# Swapping residues in a minibinder for an Alcanivorax TetR protein

The target is a TetR family transcriptional regulator from Alcanivorax hongdengensis.

Target sequence: MESGWAGAHALTICQRAGVSRGALHHHFPDGRYGLAALLVEQLLEQQLAGMPQCDSPLATMKATLRQLAEHPDDPAQLILMELWMASRSDTRLQETVLPVIHAGSQRMMASVTEHPAPDSQSGLDTLLSRLVLQGASMQLFSRSYDRRLLQQALYRFLELLDADPGPH

Starting binder: MSHKEQIIEIIKDAIEDLKKGIKLSPEGAFALKLLVEKAGLPEKYKEIAEAINKGDLKSVEEIIN

All structures and binding effects described here are computer predictions, not laboratory measurements.

## Histidine 3 to phenylalanine, glutamate 37 to phenylalanine

What does a phenylalanine on each of the binder's first two helices do? Predicted affinity is far lower. His3 lay against the target's Leu35 and Leu38, while Glu37 grazed its Gln42. The candidate has no reliable pose, and neither swap can be blamed alone.

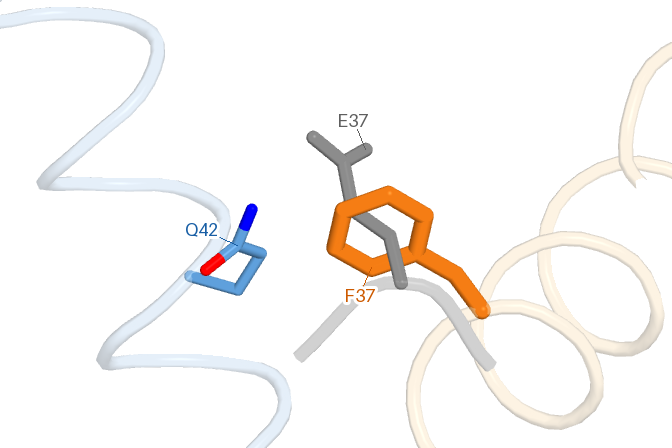
Glutamate 37 to phenylalanine near the target's Gln42, with the old side chain gray, the new one orange and target residues blue. Only one of the repeated predictions is pictured each time, with dashes for its possible hydrogen bonds; only those that persist from model to model count as bonds in the text.

## Leucine 34 to alanine

What if this leucine on the binder's second helix shrinks? The swap is expected to enhance affinity greatly. Leu34 touched the target's Leu39, Gln42, Leu43 and Gln46, whereas Ala34 meets only Gln42. The pose shifts, and the binder's Leu35 now reaches the target's Leu35, suggesting that the bulkier residue hindered a better fit. This candidate becomes the parent sequence, on which further swaps are made.

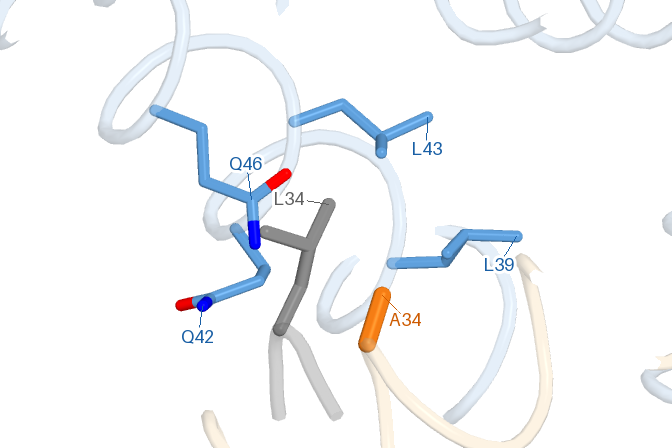
Leucine 34 to alanine, with the target's Leu39, Gln42, Leu43 and Gln46.

## Aspartate 17 to valine, leucine 24 to phenylalanine, phenylalanine 30 to tyrosine

How does the binder fare with these three swaps? They are predicted to destabilize the complex severely, leaving its pose uncertain. Asp17 had no stable partner, and the loop residue Leu24 brushed the target's Ile13. Phe30 nestled among the target's Leu43, Asp74, Pro75, Ala76 and Ile79, a mostly nonpolar patch that may not welcome tyrosine's hydroxyl.

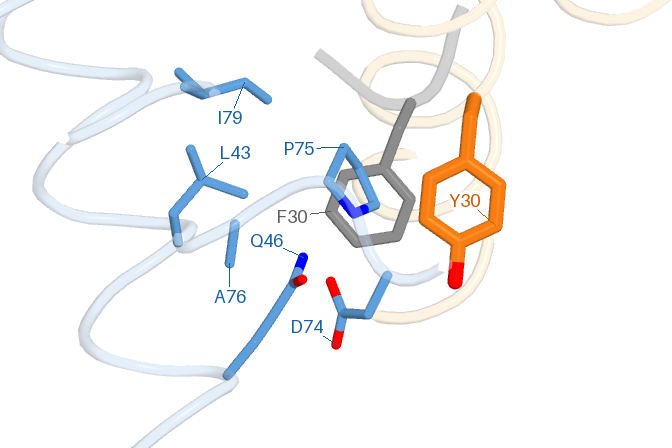
Phenylalanine 30 to tyrosine, with the target's Leu43, Pro75, Ala76 and Ile79.

## Aspartate 13 to serine, alanine 34 to aspartate

Can an acid move from the binder's first helix to its second? Predicted affinity falls steeply, and no clear pose emerges. Serine cannot keep Asp13's salt bridge to the target's Arg21, and Asp34 brings charge where alanine sat against the target's Gln42. Either could be costly.

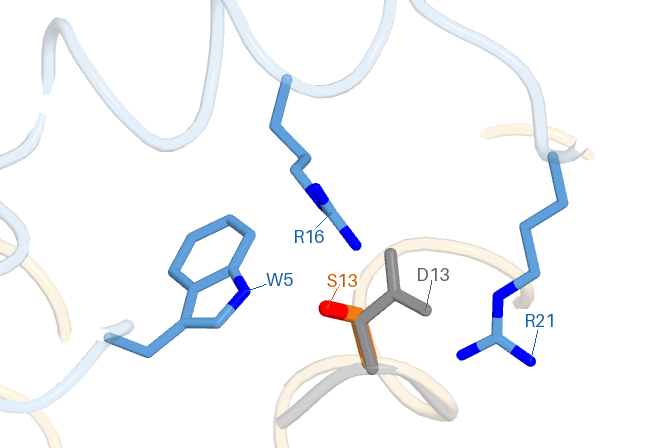
Aspartate 13 to serine, with the target's Arg16 and Arg21.

## Glutamate 37 to arginine

What about reversing a charge on the binder's second helix? This is expected to reduce affinity sharply, with no trustworthy pose. Glu37 only skimmed the target's Gln42 and Gln46, so its contacts do not explain the loss.

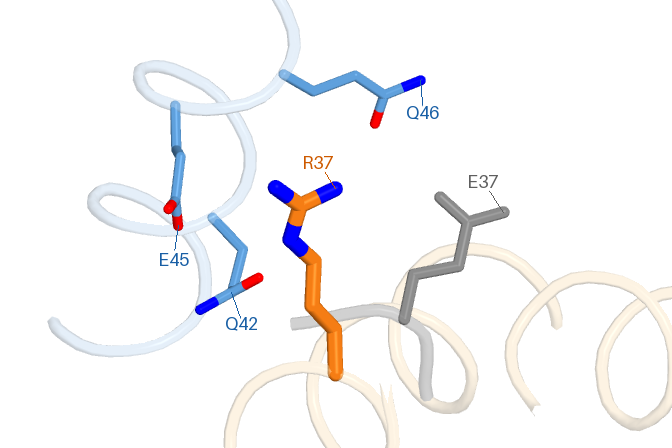
Glutamate 37 to arginine, with the target's Gln42, Glu45 and Gln46.

## Glutamate 9 to lysine, aspartate 13 to glycine, leucine 35 to valine

What follows when the binder sheds two acids and shortens a leucine? Predicted affinity is much lower, and the pose is unresolved. Glu9 had no lasting contact, but glycine gives up Asp13's bridge to the target's Arg21. Valine may also fall short of the target's Leu35, Leu38 and Leu39, which the binder's Leu35 touched.

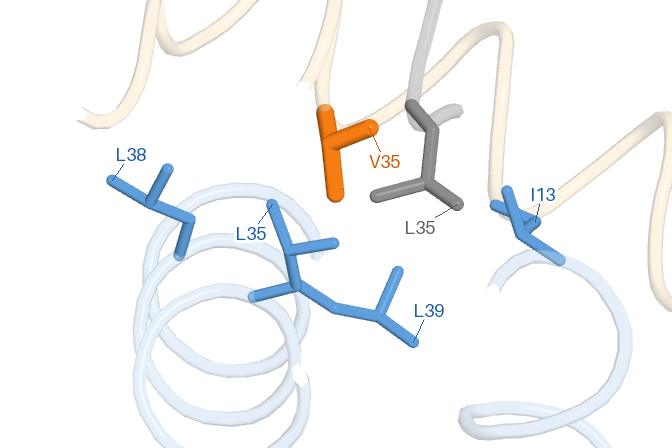
Leucine 35 to valine, with the target's Leu35, Leu38 and Leu39.

## Leucine 24 to tryptophan, phenylalanine 30 to methionine, leucine 35 to methionine

Are the binder's hydrophobic side chains interchangeable? This set is predicted to destabilize the complex badly, with no dependable pose. Leu24 was marginal, but Phe30 covered the target's patch around Pro75, and Leu35 met its leucine cluster. Flexible methionines may match those surfaces poorly, though the bulky tryptophan could also contribute.

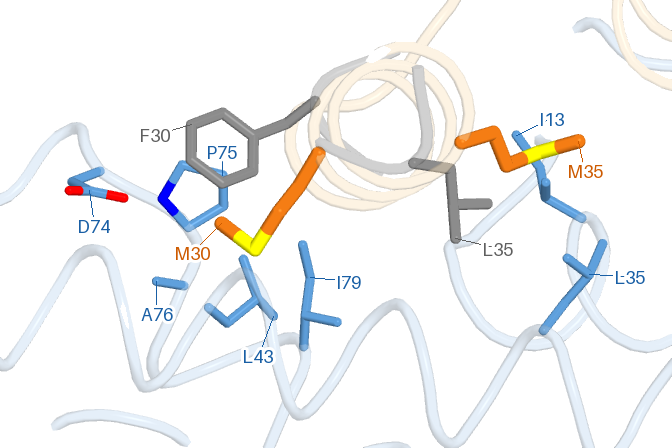
Phenylalanine 30 and leucine 35 to methionine, with the target's Leu35, Leu43, Pro75 and Ile79.

## Lysine 23 to alanine, serine 25 to aspartate

What happens when the loop between the binder's first two helices turns more negative? Predicted affinity drops a long way, and the binder finds no convincing placement. Lys23 had no regular partner and Ser25 just grazed the target's His9, so the contacts offer little explanation.

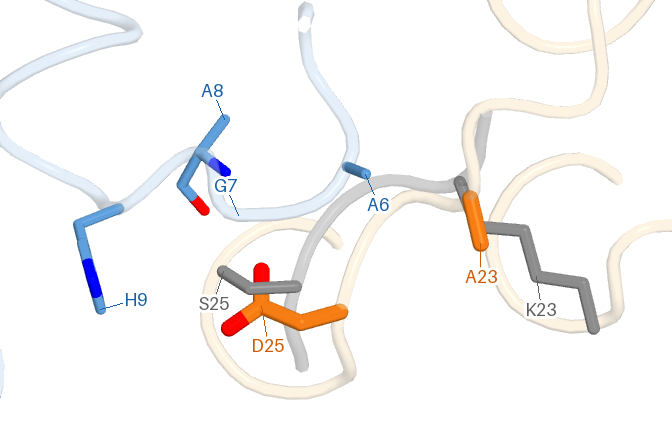
Serine 25 to aspartate and lysine 23 to alanine, near the target's Ala8 and His9.

## Glutamine 6 to methionine, alanine 39 to valine

What does extra hydrophobic surface on the binder's first two helices bring? Predicted affinity is higher. Gln6 only brushed the target's Ala17, Gly31 and Leu35, whereas Met6 rests against them, plausibly suiting that nonpolar surface better. Val39 lightly touches the target's Leu38, where alanine had no steady contact.

Elsewhere, the binder's Leu32 gains the target's Ile13, while its Leu35 loses the target's Leu35. The swaps share the credit, and both enter the parent sequence.

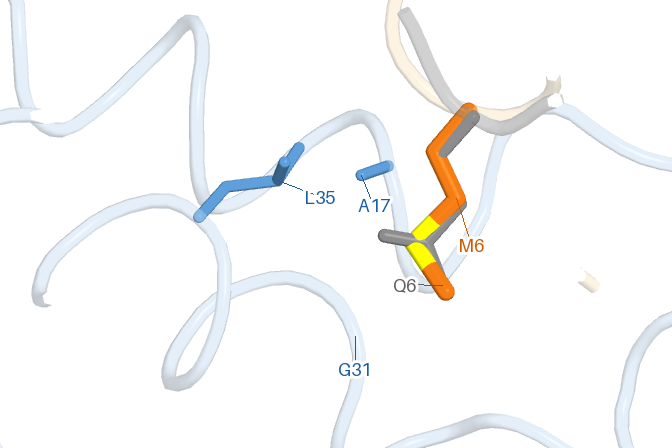
Glutamine 6 to methionine, with the target's Ala17, Gly31 and Leu35.

## Phenylalanine 30 to alanine, leucine 35 to glutamate, valine 39 to leucine

How does this remodelling of the binder's second helix turn out? It is expected to reduce affinity drastically, and no firm pose remains. Alanine lacks the ring that covered the target's Pro75 patch, and glutamate puts charge where leucine met the target's Leu38 and Leu39. Both probably matter more than enlarging the peripheral Val39.

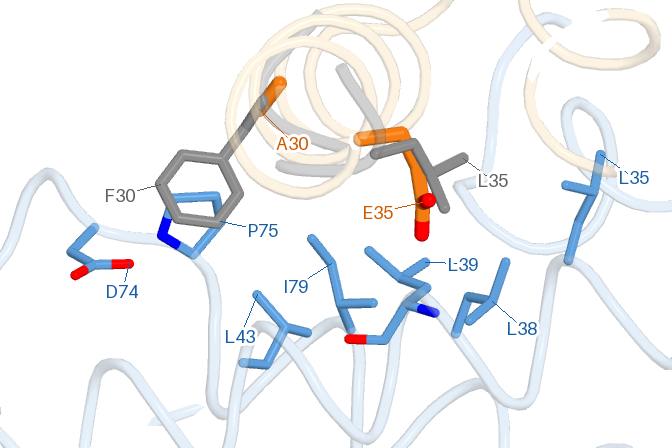
Phenylalanine 30 to alanine and leucine 35 to glutamate, with the target's Leu38, Leu39, Pro75 and Ile79.

## Phenylalanine 30 to isoleucine, alanine 31 to serine

What comes of changing these neighbours on the binder? Predicted affinity is far lower. Ile30 keeps the target's Pro75 and Ile79 but loses Leu43, Asp74 and Ala76. The more polar Ser31 retains the target's Leu39 and trades Ala10 for Ile13.

The pose shifts, and the binder's Glu37 gains a hydrogen bond to the target's Gln46. That apparently cannot offset the losses, which include Ile10's contact with the target's Ala17, Asp17's salt bridge to its Arg16 and Ser25's hydrogen bond to its Ala8 backbone.

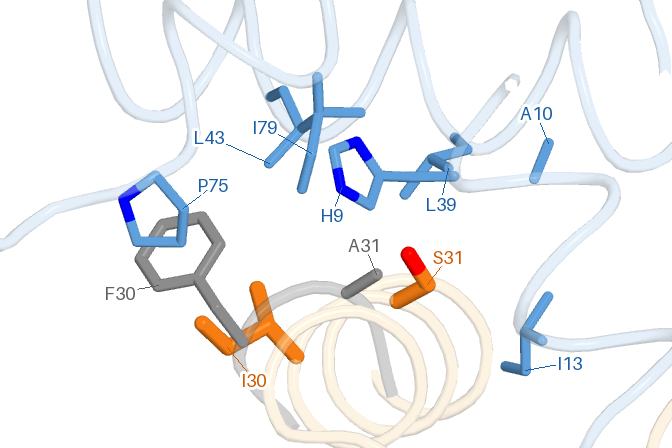
Phenylalanine 30 to isoleucine and alanine 31 to serine, with the target's Ile13, Leu39, Pro75 and Ile79.

## Aspartate 17 to glutamate, leucine 35 to tyrosine

How do larger side chains serve the binder here? They are predicted to destabilize the complex greatly, leaving the pose in doubt. Glutamate keeps the charge with which Asp17 bridged to the target's Arg16, but changes its reach. Tyrosine may be too bulky where leucine fitted against the target's Leu38 and Leu39.

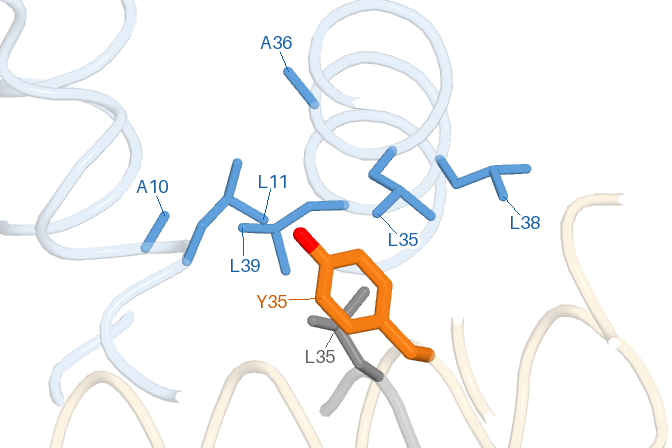
Leucine 35 to tyrosine, with the target's Leu35, Leu38 and Leu39.

## Glutamate 37 to asparagine, lysine 38 to isoleucine

What if the binder's second helix gives up these adjacent charges? Predicted affinity plunges, with no credible pose. Glu37 leaned on the target's Gln42. Lys38 lay along its Leu38, Glu41 and Gln42 and formed salt bridges with Glu41 and Glu45. Isoleucine cannot pair with those acids, which is a likely part of the cost.

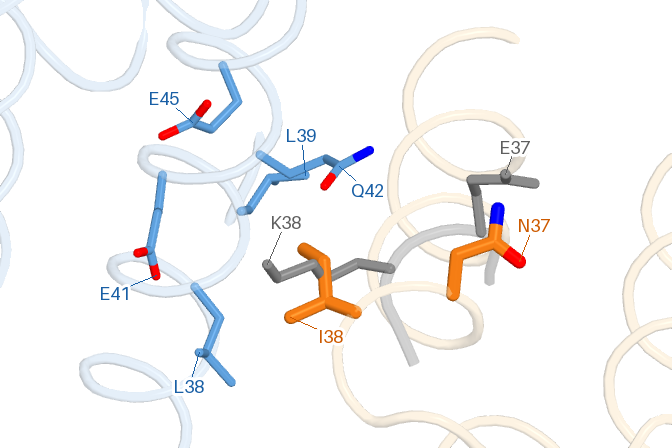
Lysine 38 to isoleucine and glutamate 37 to asparagine, with the target's Glu41, Gln42 and Glu45.

## Isoleucine 10 to valine

Does one methyl group on the binder's first helix matter? Removing it is expected to reduce affinity. Ile10 touched the target's Ile13 and Ala17, while Val10 touches Ile13 and Arg16. The binder's Ser25 also loses its hydrogen bond to the target's Ala8 backbone. Isoleucine's extra length seems to fill this spot better.

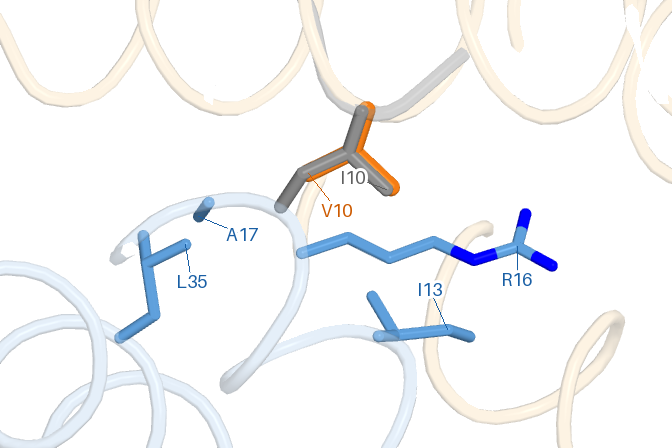
Isoleucine 10 to valine, with the target's Ile13, Arg16 and Ala17.

## Histidine 3 to tyrosine, glutamate 27 to threonine, serine 59 to lysine

What do swaps on three separate binder helices achieve? They are predicted to stabilize the complex. Tyr3 keeps histidine's contacts with the target's Leu35 and Leu38 and adds Gly34, perhaps thanks to its larger ring. Thr27 meets the target's Pro75 as glutamate did, and position 59 still has no steady partner.

The binder's Asp17 gains a salt bridge to the target's Arg21, and its Leu35 regains the target's Leu35. Against that, its Lys20 nears the like-charged Arg21, Ser25 loses the hydrogen bond to the target's Ala8, and Leu32 leaves the target's Ile13. No swap can be credited alone, and all three join the parent sequence.

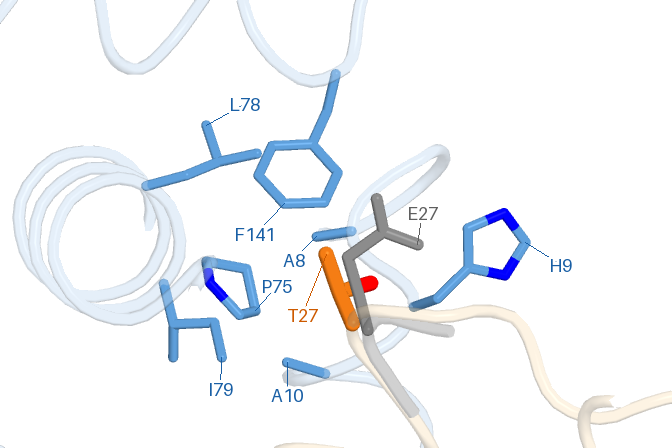
Glutamate 27 to threonine, with the target's Pro75, Leu78 and Ile79.

## Methionine 1 to tryptophan, isoleucine 10 to lysine

How do a ring at the binder's tip and a charge on its first helix fare? Predicted affinity is much lower. Trp1 touches the target's Phe28 as methionine did. Lys10, however, meets the target's Leu24 in place of Ile13, Arg16 and Ala17. A positive charge probably sits poorly on that largely nonpolar spot beside an arginine.

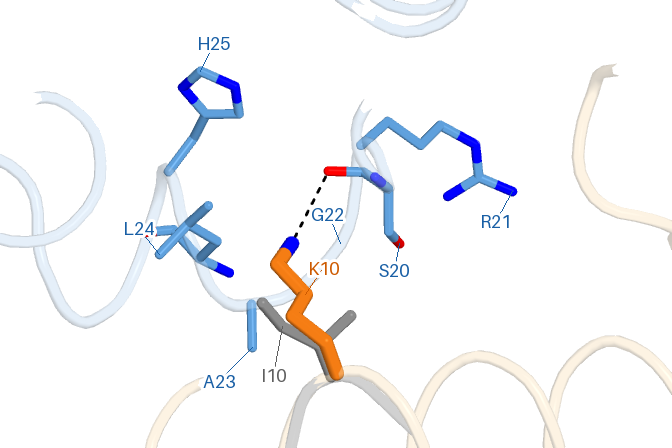
Isoleucine 10 to lysine, with the target's Arg21 and Leu24.

## Isoleucine 7 to glutamine, phenylalanine 30 to tyrosine, leucine 35 to alanine

What happens when these three hydrophobic binder residues change together? The candidate is expected to reduce affinity steeply and has no settled pose. Ile7 and Leu35 both pressed on the target's Leu35, and polar glutamine and small alanine probably cover it less well. Tyr30 again brings a hydroxyl to the target's Pro75 patch.

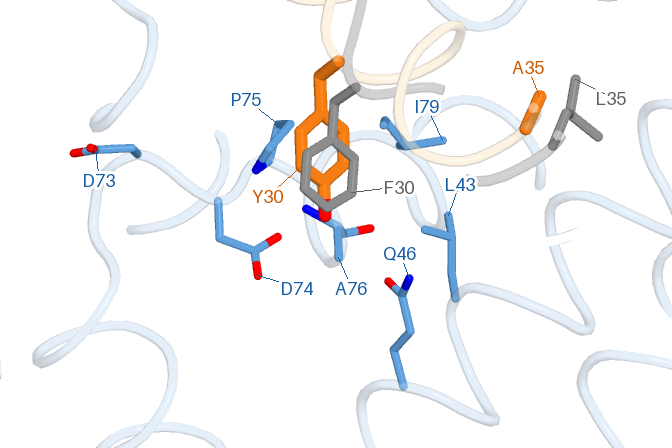
Phenylalanine 30 to tyrosine and leucine 35 to alanine, with the target's Leu43, Pro75 and Ile79.

## What this target wants

The best design carries Tyr3, Met6, Thr27, Ala34, Val39 and Lys59. Its interface is modelled with confidence, and its predicted affinity is far above that of the starting binder.

Final binder: MSYKEMIIEIIKDAIEDLKKGIKLSPTGAFALKALVEKVGLPEKYKEIAEAINKGDLKKVEEIIN

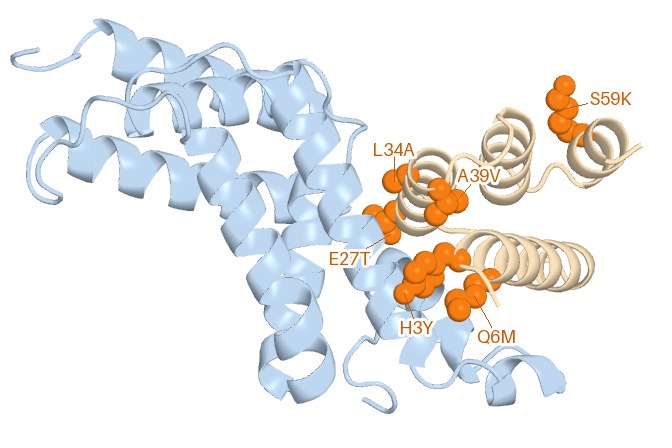
The final complex, with the target pale blue, the binder pale orange and the side chains changed from the start as orange spheres.

The predictions favor nonpolar coverage of the target's Leu35, Leu38 and Leu39 by the binder's Tyr3, Ile7, Ala31 and Leu35. They also favor Met6 near the target's Phe28 and Gly31, Ile10 against its Ile13 and Ala17, and Phe30 on the patch around its Pro75. Binder position 34 does best with a small, uncharged alanine.

Around this core, the favored charges complement the target: Asp13 and Asp17 face its Arg16 and Arg21, and Lys38 faces its Glu41 and Glu45.

The predictions argue against shortening or charging the binder's Ile10, and against arginine in place of Glu37. Every candidate that replaces the binder's Phe30 or Leu35, or removes Asp13 or Lys38, also fares much worse, although those swaps always come with others.